# Fitting an antibody Fv to a C-type lysozyme inhibitor domain

This site poses a mixed chemical problem. Exposed aromatic and aliphatic side chains on its strands lie among acidic residues, so a binder has to cover greasy surface without burying carboxylates that have no partner. The target is a C-type lysozyme inhibitor domain-containing protein from an unclassified Nostoc.

Target sequence: MIAHFALPASADSTANLLLNLQCEGGYNVNIWKTKKSSELLYRSASSNGNLSLGKGTSQATEGVRVYKFQNGNYQYWVWDGTLDSQQSGTLEVYKDNSIQQKYACTKR

Starting Fv: VH: EVQLQQSGAELVKPGASVKLSCTASGFTIRNSFIHWVKQRPEQGLEWIGRILSVLDSIRYDPKFQGKATITADTSSNSAYLQVSSLTSEDTAVYYCARVDFDISAMAYWGQGTSVTVSS VL: DIQMTQTTSSLSASLGDRVTISCRASQDIDNKLNWYQQKPDGTVKLLIYYTSRLHSGVPSRFSGSGSGTDYSLTISNLEQEDVATYFCQQNYPKPTTFGGGTKLEIK

In silico complex, binder last:
Amino acid sequence: MIAHFALPASADSTANLLLNLQCEGGYNVNIWKTKKSSELLYRSASSNGNLSLGKGTSQATEGVRVYKFQNGNYQYWVWDGTLDSQQSGTLEVYKDNSIQQKYACTKR
Amino acid sequence: EVQLQQSGAELVKPGASVKLSCTASGFTIRNSFIHWVKQRPEQGLEWIGRILSVLDSIRYDPKFQGKATITADTSSNSAYLQVSSLTSEDTAVYYCARVDFDISAMAYWGQGTSVTVSS
Amino acid sequence: DIQMTQTTSSLSASLGDRVTISCRASQDIDNKLNWYQQKPDGTVKLLIYYTSRLHSGVPSRFSGSGSGTDYSLTISNLEQEDVATYFCQQNYPKPTTFGGGTKLEIK
Repeated sequence: MIAHFALPASADSTANLLLNLQCEGGYNVNIWKTKKSSELLYRSASSNGNLSLGKGTSQATEGVRVYKFQNGNYQYWVWDGTLDSQQSGTLEVYKDNSIQQKYACTKR
Repeated sequence: EVQLQQSGAELVKPGASVKLSCTASGFTIRNSFIHWVKQRPEQGLEWIGRILSVLDSIRYDPKFQGKATITADTSSNSAYLQVSSLTSEDTAVYYCARVDFDISAMAYWGQGTSVTVSS
Repeated sequence: DIQMTQTTSSLSASLGDRVTISCRASQDIDNKLNWYQQKPDGTVKLLIYYTSRLHSGVPSRFSGSGSGTDYSLTISNLEQEDVATYFCQQNYPKPTTFGGGTKLEIK
């Protein structure tokens, strides 16, 4: 990894945290929004590894927001029920538009 | 094409329960808001409640708490409304509708199911 | 709960007329107001969302306006197909509530 120049690679110091979820299976999921371009970022961490995605979109209605991220033929949908349900969220993982995994989450 | 197809008319006796179905095509109900709305004869529309299955989130108007039960079955892409302890006040047309995220409105409605409660 | 009032329960007008249907909320709903059309056969369609935004496929003779607690739906150049009952709906706090409806007839 050329990430020895990782100082600009993070973008976390230039982004606001929008959502922090602790999910089943030991996953921690964060959604960030960059200050300059308002780009949505997905970051997940677990004992099995980390995943970083960008170029997310979001939609909201009725106190529920969903953040959507694409990685090849996989999609990661992060549901935030803050205004609908305190403390609850969901991580969905799709492959080729078919649900693969659903993880129940709590907000931190 | 987005459609909501509702089950057929029901004639039921007081004290019984009825379970109405709303089957979606053109979208999945698992990650969509499905709402239920009641319209009594010669009256306006009343919101009963809604379900968002992806969050296991169900909400009811307090007037319908204990009277109505909303469920969904994602394998059949269907939502259900059960109305219990039926009285003449439950005689109505019941609609299901999908709320669109971007516009926060009931953009797609089923055709309605007529329920008549009579002895 | 927010009470939505449509004081006019029925309206009679002529083809080509301009009609206005009023809707009042019991408190400020921050322009989160939708309008629906229910045809005599029971078919319900969304007309207007967020006070003034026309839903896809709705004729431009329909328009919405208002703010705070006072809202209206205007139908210009009234046509026979506009015979229906019109409902407003607030979508700000839950539970979402509807006005009592305004039935439009053509003479």

HC and LC denote the heavy and light chains, each numbered sequentially, and residues without a chain label belong to the target. Nothing here is measured: the structures are computed, and each effect comes from comparing modelled interfaces.

At the outset, CDR-H1 and CDR-H2 cover Trp77, Trp79 and Val64, while CDR-H3 runs along Gln59 to Thr61. HC arginines pair with Glu62, Asp84 and Glu92, and CDR-L3 reaches Glu62. Each step is compared with the parent sequence, the best design up to that point.

## Step 1: HC V54K

HC V54K is predicted to destabilize the complex severely. In CDR-H2, HC Val54 rests against Trp79, Thr90 and Glu92, and its backbone hydrogen-bonds to Thr90. With lysine, no reliable binding mode emerges. Although Glu92 offers a countercharge, a long, charged side chain probably fits this close-packed spot poorly.

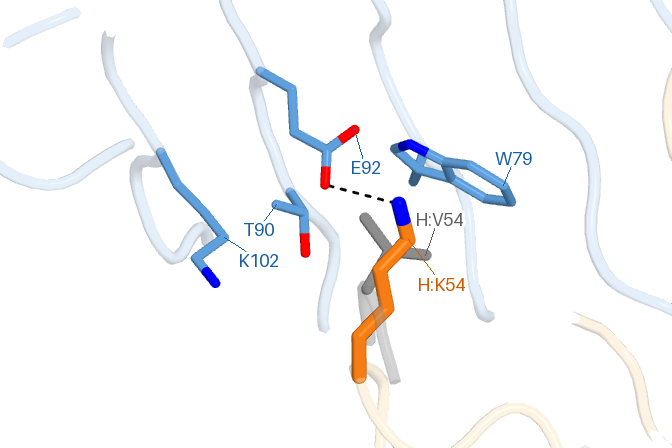
HC V54K beside Trp79, Thr90, Glu92 and Lys102, with the old side chain gray, the new one orange and target residues blue. In every panel, a dashed line is a polar contact in that particular model; only those that persist from model to model count as bonds in the text.

## Step 2: HC F33L / LC N91L

The predicted effect of HC F33L with LC N91L is positive. In CDR-H1, HC Phe33 lay against Thr61, Glu62 and Val64, whereas leucine touches only Glu62. In CDR-L3, LC Asn91 had no persistent contact, but its replacement also meets Glu62. LC Tyr92 settles against Thr61 and Glu62, while HC Asn31 loses Trp77 and HC Phe101 loses Ala60.

The light chain seems to close in around Glu62, though this step cannot divide the credit between the mutations. Both enter the parent sequence.

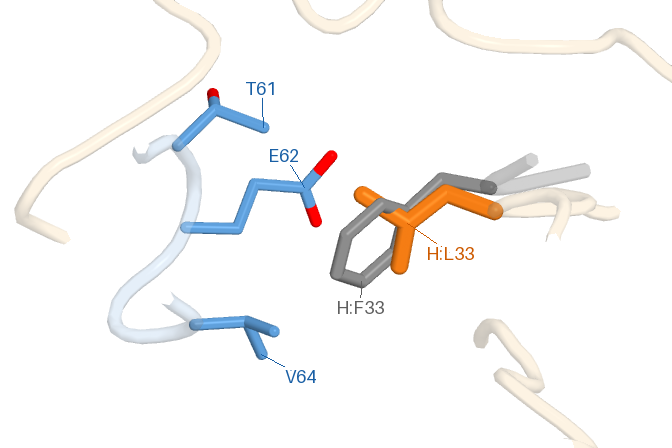
HC F33L with Thr61, Glu62 and Val64.

## Step 3: HC L52T

HC L52T leaves predicted stability essentially unchanged. The CDR-H2 leucine contacts Val64 and Trp79, while the shorter threonine only grazes Val64. Meanwhile HC Arg50 gains packing and a hydrogen bond to the backbone at Glu62, and HC Phe101 recovers Ala60, which may offset the loss. Leucine stays.

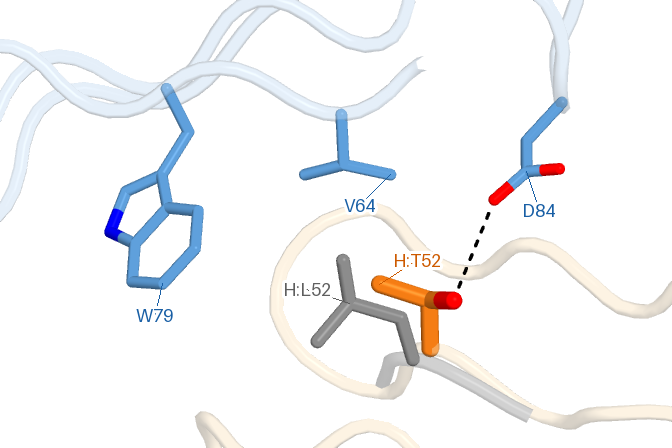
HC L52T with Val64, Trp79 and Asp84.

## Step 4: HC V99S

For HC V99S, the predicted effect is strongly negative. HC Val99 in CDR-H3 only brushes Thr61 and Glu62, yet the serine variant cannot be placed on the target with confidence. Such light contact does not explain the result; valine may be supporting the loop's shape.

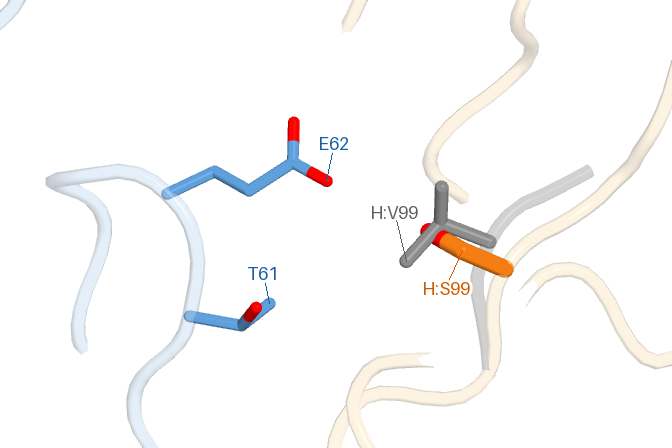
HC V99S near Thr61 and Glu62.

## Step 5: LC L91I

LC L91I is predicted to destabilize the complex. Isoleucine fails to keep the leucine's contact with Glu62. HC Leu33 also loses Glu62, and LC Tyr92 loses both Thr61 and Glu62. Since these side chains are isomers, shape is the likely cause: branching next to the backbone may disturb the packing around the glutamate.

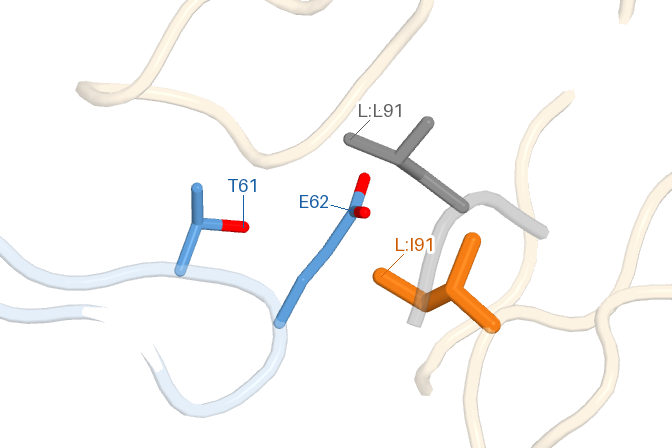
LC L91I beside Thr61 and Glu62.

## Step 6: HC N31Y

A large predicted destabilization follows HC N31Y. In CDR-H1, HC Asn31 lies against Trp79 and hydrogen-bonds to Tyr94, and the tyrosine variant has no dependable docked arrangement. An aromatic neighborhood need not have room for another ring, and the small amide probably fits where tyrosine cannot.

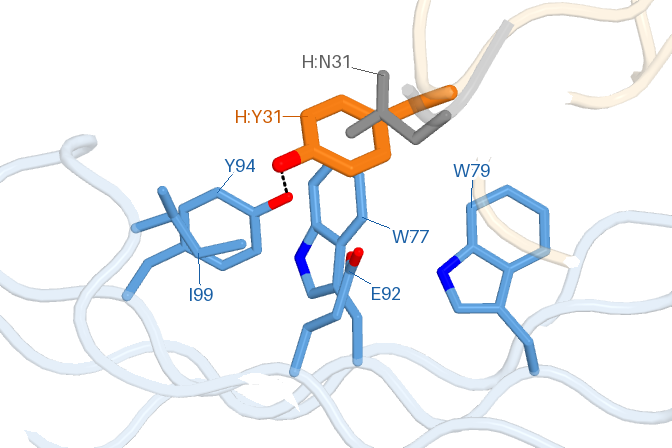
HC N31Y among Trp77, Trp79, Glu92, Tyr94 and Ile99.

## Step 7: HC R30K

HC R30K has a sharply negative predicted effect. This CDR-H1 arginine forms a salt bridge with Glu92, hydrogen-bonds to Tyr94 and leans on Ile99. Lysine keeps the charge, but the modelled complex becomes uncertain. Positive charge alone is evidently insufficient, and the geometry of the hydrogen-bonding group may matter more.

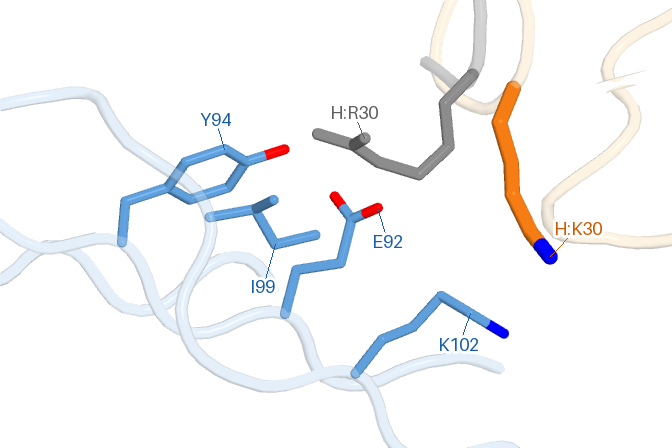
HC R30K with Glu92, Tyr94, Ile99 and Lys102.

## Step 8: HC L55S

With HC L55S, the complex is predicted to be much less stable. The CDR-H2 leucine covers Val64, Trp79, Gly81 and Gly89, while serine touches only Thr82. HC Arg50 and HC Leu52 pick up Leu83, and HC Asn31 regains Trp77. However, the HC Arg30 salt bridge to Glu92, the HC Val54 backbone bond to Thr90 and HC Arg59 packing against Asp84 all disappear. The leucine appears to be a hydrophobic anchor that keeps the surrounding loops in register.

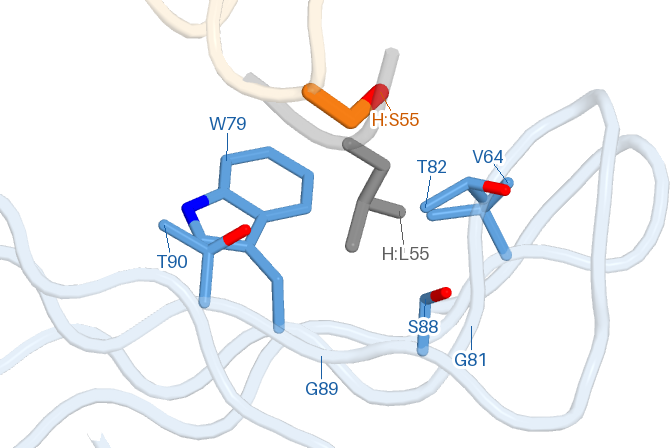
HC L55S with nearby residues including Val64, Trp79, Gly81, Thr82 and Gly89.

## Step 9: HC S104R

HC S104R is predicted to destabilize the complex markedly. The CDR-H3 serine hydrogen-bonds to Thr61, whereas arginine bonds to the backbone of Ala60, and LC Leu91 loses Glu62. A small, neutral hydroxyl probably suits this spot better than a long cation that can disturb its neighbors.

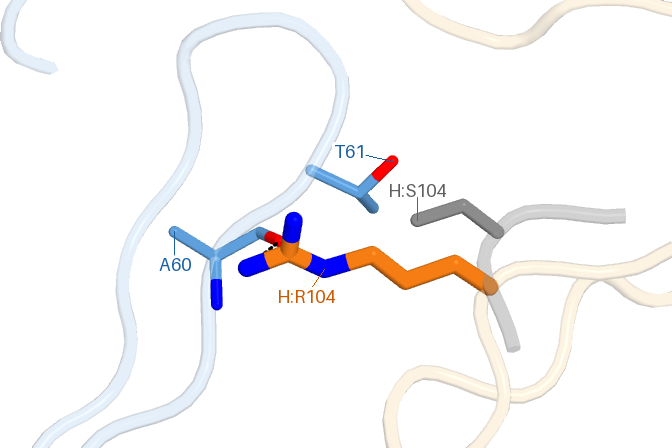
HC S104R beside Ala60 and Thr61.

## Step 10: HC R30N

HC R30N is predicted to stabilize the complex. Asparagine gives up the arginine's salt bridge and its contacts with Tyr94 and Ile99, and instead hydrogen-bonds to Glu92 and Lys102. HC Asn31 also regains Trp77.

An amide both donates and accepts hydrogen bonds, so it can serve an acid and a base together. Arginine and lysine would both bring positive charge near Lys102, although that does not explain why lysine fares so much worse. HC Asn30 joins the parent sequence.

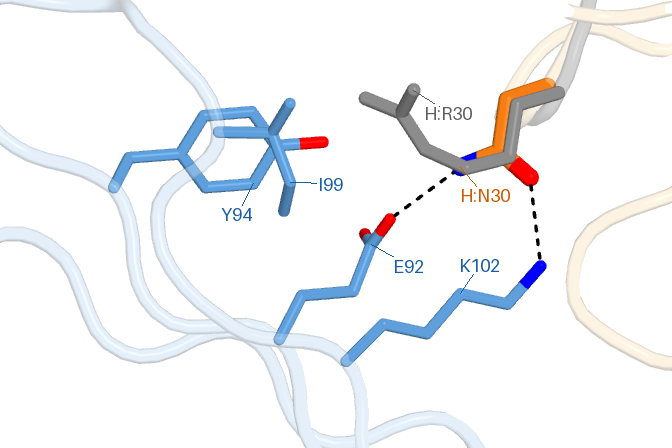
HC R30N with Glu92, Tyr94, Ile99 and Lys102.

## Step 11: HC N31P/D56Y

Together, HC N31P and HC D56Y have a strongly negative predicted effect. In the parent sequence, HC Asn31 contacts Trp77 and Trp79 and bonds to Tyr94, while HC Asp56 in CDR-H2 makes a backbone-to-backbone hydrogen bond with Gln86. The double mutant yields no trustworthy complex. Proline removes the amide and constrains the loop, making it a plausible culprit, but neither mutation is tested alone.

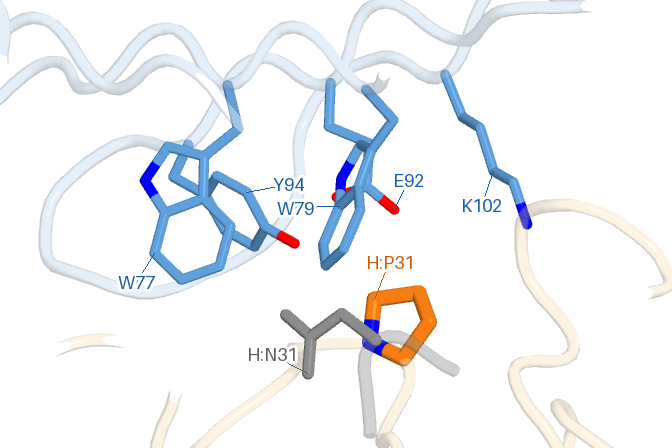
HC N31P among Trp77, Trp79, Glu92, Tyr94 and Lys102.

## Step 12: HC D56L

The predicted effect of HC D56L is neutral. Leucine preserves the aspartate's backbone bond with Gln86 and adds contact with Gln87. A main-chain bond can survive a change of side chain, and the extra contact seems to be worth little. Aspartate is retained.

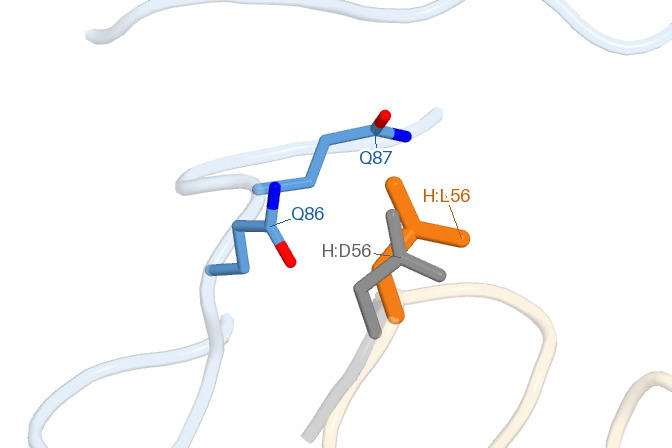
HC D56L beside Gln86 and Gln87.

## Step 13: HC V54A / LC L91N

Combining HC V54A with LC L91N is predicted to destabilize the complex. Alanine keeps the Trp79 contact and the backbone bond to Thr90, but loses valine's packing against Thr90 and Glu92 and a backbone bond to Gln87. Back at asparagine, LC residue 91 lets go of Glu62, as does LC Tyr92. HC Ser53 gains a backbone bond to Lys102. Packing thins in both places, so either mutation could be responsible.

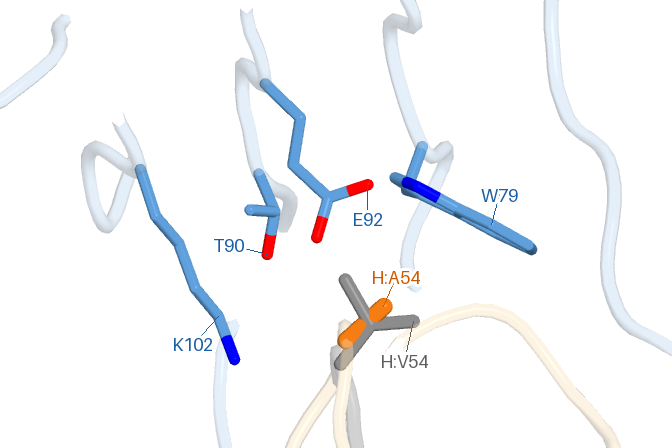
HC V54A with Trp79, Thr90, Glu92 and Lys102.

## Step 14: HC S104D / LC Y92L

The pair HC S104D and LC Y92L brings a large predicted loss of stability. HC Ser104 had bonded to Thr61, and LC Tyr92 had lain against Glu62 and Gly63; the variant has no well-defined binding mode. Added negative charge near Glu62 and the loss of a flat ring are both reasonable explanations, and this step cannot separate them.

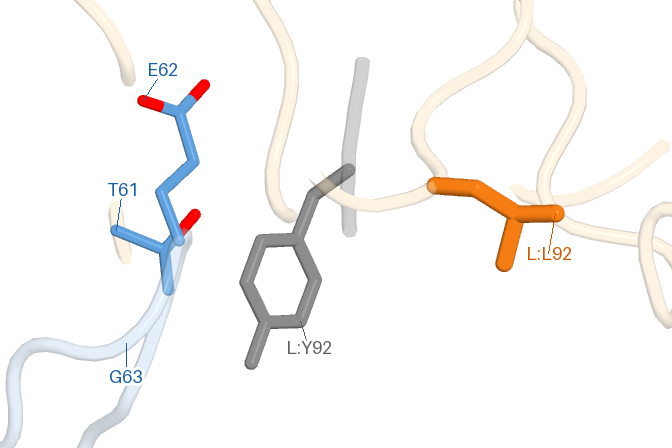
LC Y92L near Thr61, Glu62 and Gly63.

## Step 15: LC K94Y

For LC K94Y, the predicted effect is positive. This CDR-L3 lysine touched Glu62 in the starting design but has no lasting contact in the parent sequence. Tyrosine both rests against Glu62 and hydrogen-bonds to it, although HC Leu52 loses Trp79. A rigid ring may present its donor more reliably than a flexible lysine does. The mutation is carried forward.

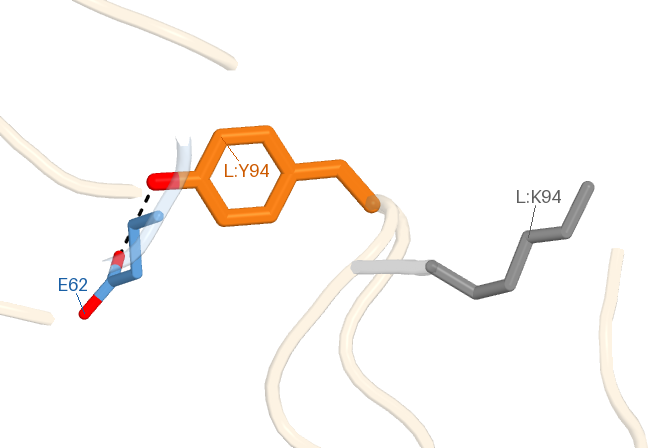
LC K94Y beside Glu62.

## Step 16: HC D56L with LC Tyr94 present

Repeated on the new parent sequence, HC D56L again makes no appreciable difference to predicted stability. Aspartate now has no consistent target contact, and leucine again reaches Gln87. The position appears peripheral, and the mutation is not kept.

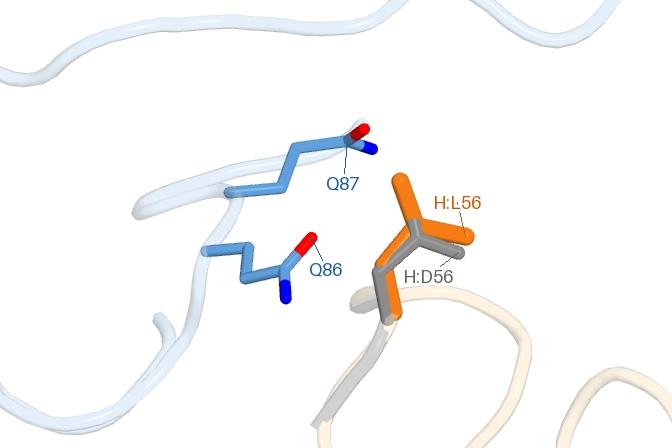
HC D56L with Gln86 and Gln87.

## The resulting design

The best design carries HC R30N/F33L and LC N91L/K94Y. It is predicted to form a far more stable complex than the starting Fv, and its interface is modelled with confidence.

Final Fv: VH: EVQLQQSGAELVKPGASVKLSCTASGFTINNSLIHWVKQRPEQGLEWIGRILSVLDSIRYDPKFQGKATITADTSSNSAYLQVSSLTSEDTAVYYCARVDFDISAMAYWGQGTSVTVSS VL: DIQMTQTTSSLSASLGDRVTISCRASQDIDNKLNWYQQKPDGTVKLLIYYTSRLHSGVPSRFSGSGSGTDYSLTISNLEQEDVATYFCQQLYPYPTTFGGGTKLEIK

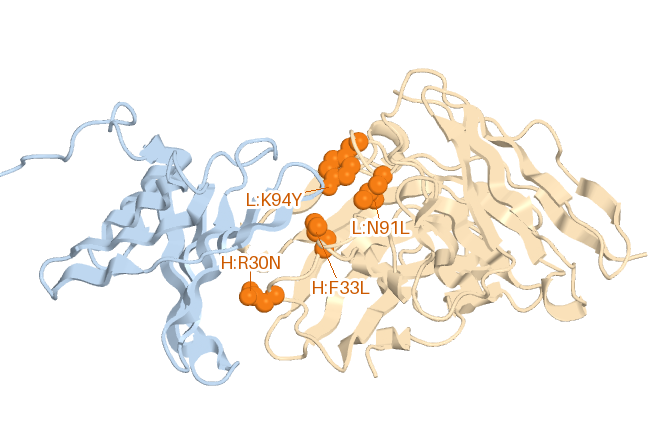
The whole final complex, with the target pale blue, the binder pale orange and side chains that differ from the start as orange spheres.

## What this target wants from a binder

The predictions favor aliphatic cover for the patch around Trp79, with valine at HC 54 and leucine at HC 55. Beside it, they prefer small amides: HC Asn31 against the tryptophans and Tyr94, and HC Asn30 between Glu92 and Lys102.

Around Glu62, the favored arrangement combines packing from HC Leu33, HC Val99, LC Leu91 and LC Tyr92 with hydrogen bonds from HC His35 and LC Tyr94. HC Ser104 supplies a small hydroxyl for Thr61. HC Phe101 spanning Gln59 to Trp79, HC Asp102 at Gln59, and HC Arg50, Ser57 and Arg59 at Asp84 also carry the modelled interface, though none was varied.

The predictions argue against lysine at HC 30 or 54, tyrosine at HC 31, serine at HC 55 or 99, arginine at HC 104 and isoleucine at LC 91. HC 52 tolerates threonine and HC 56 tolerates leucine. Although the site is acidic, the modelled gains come from well-fitted neutral side chains, and adding positive charge brings no predicted benefit at either position tried.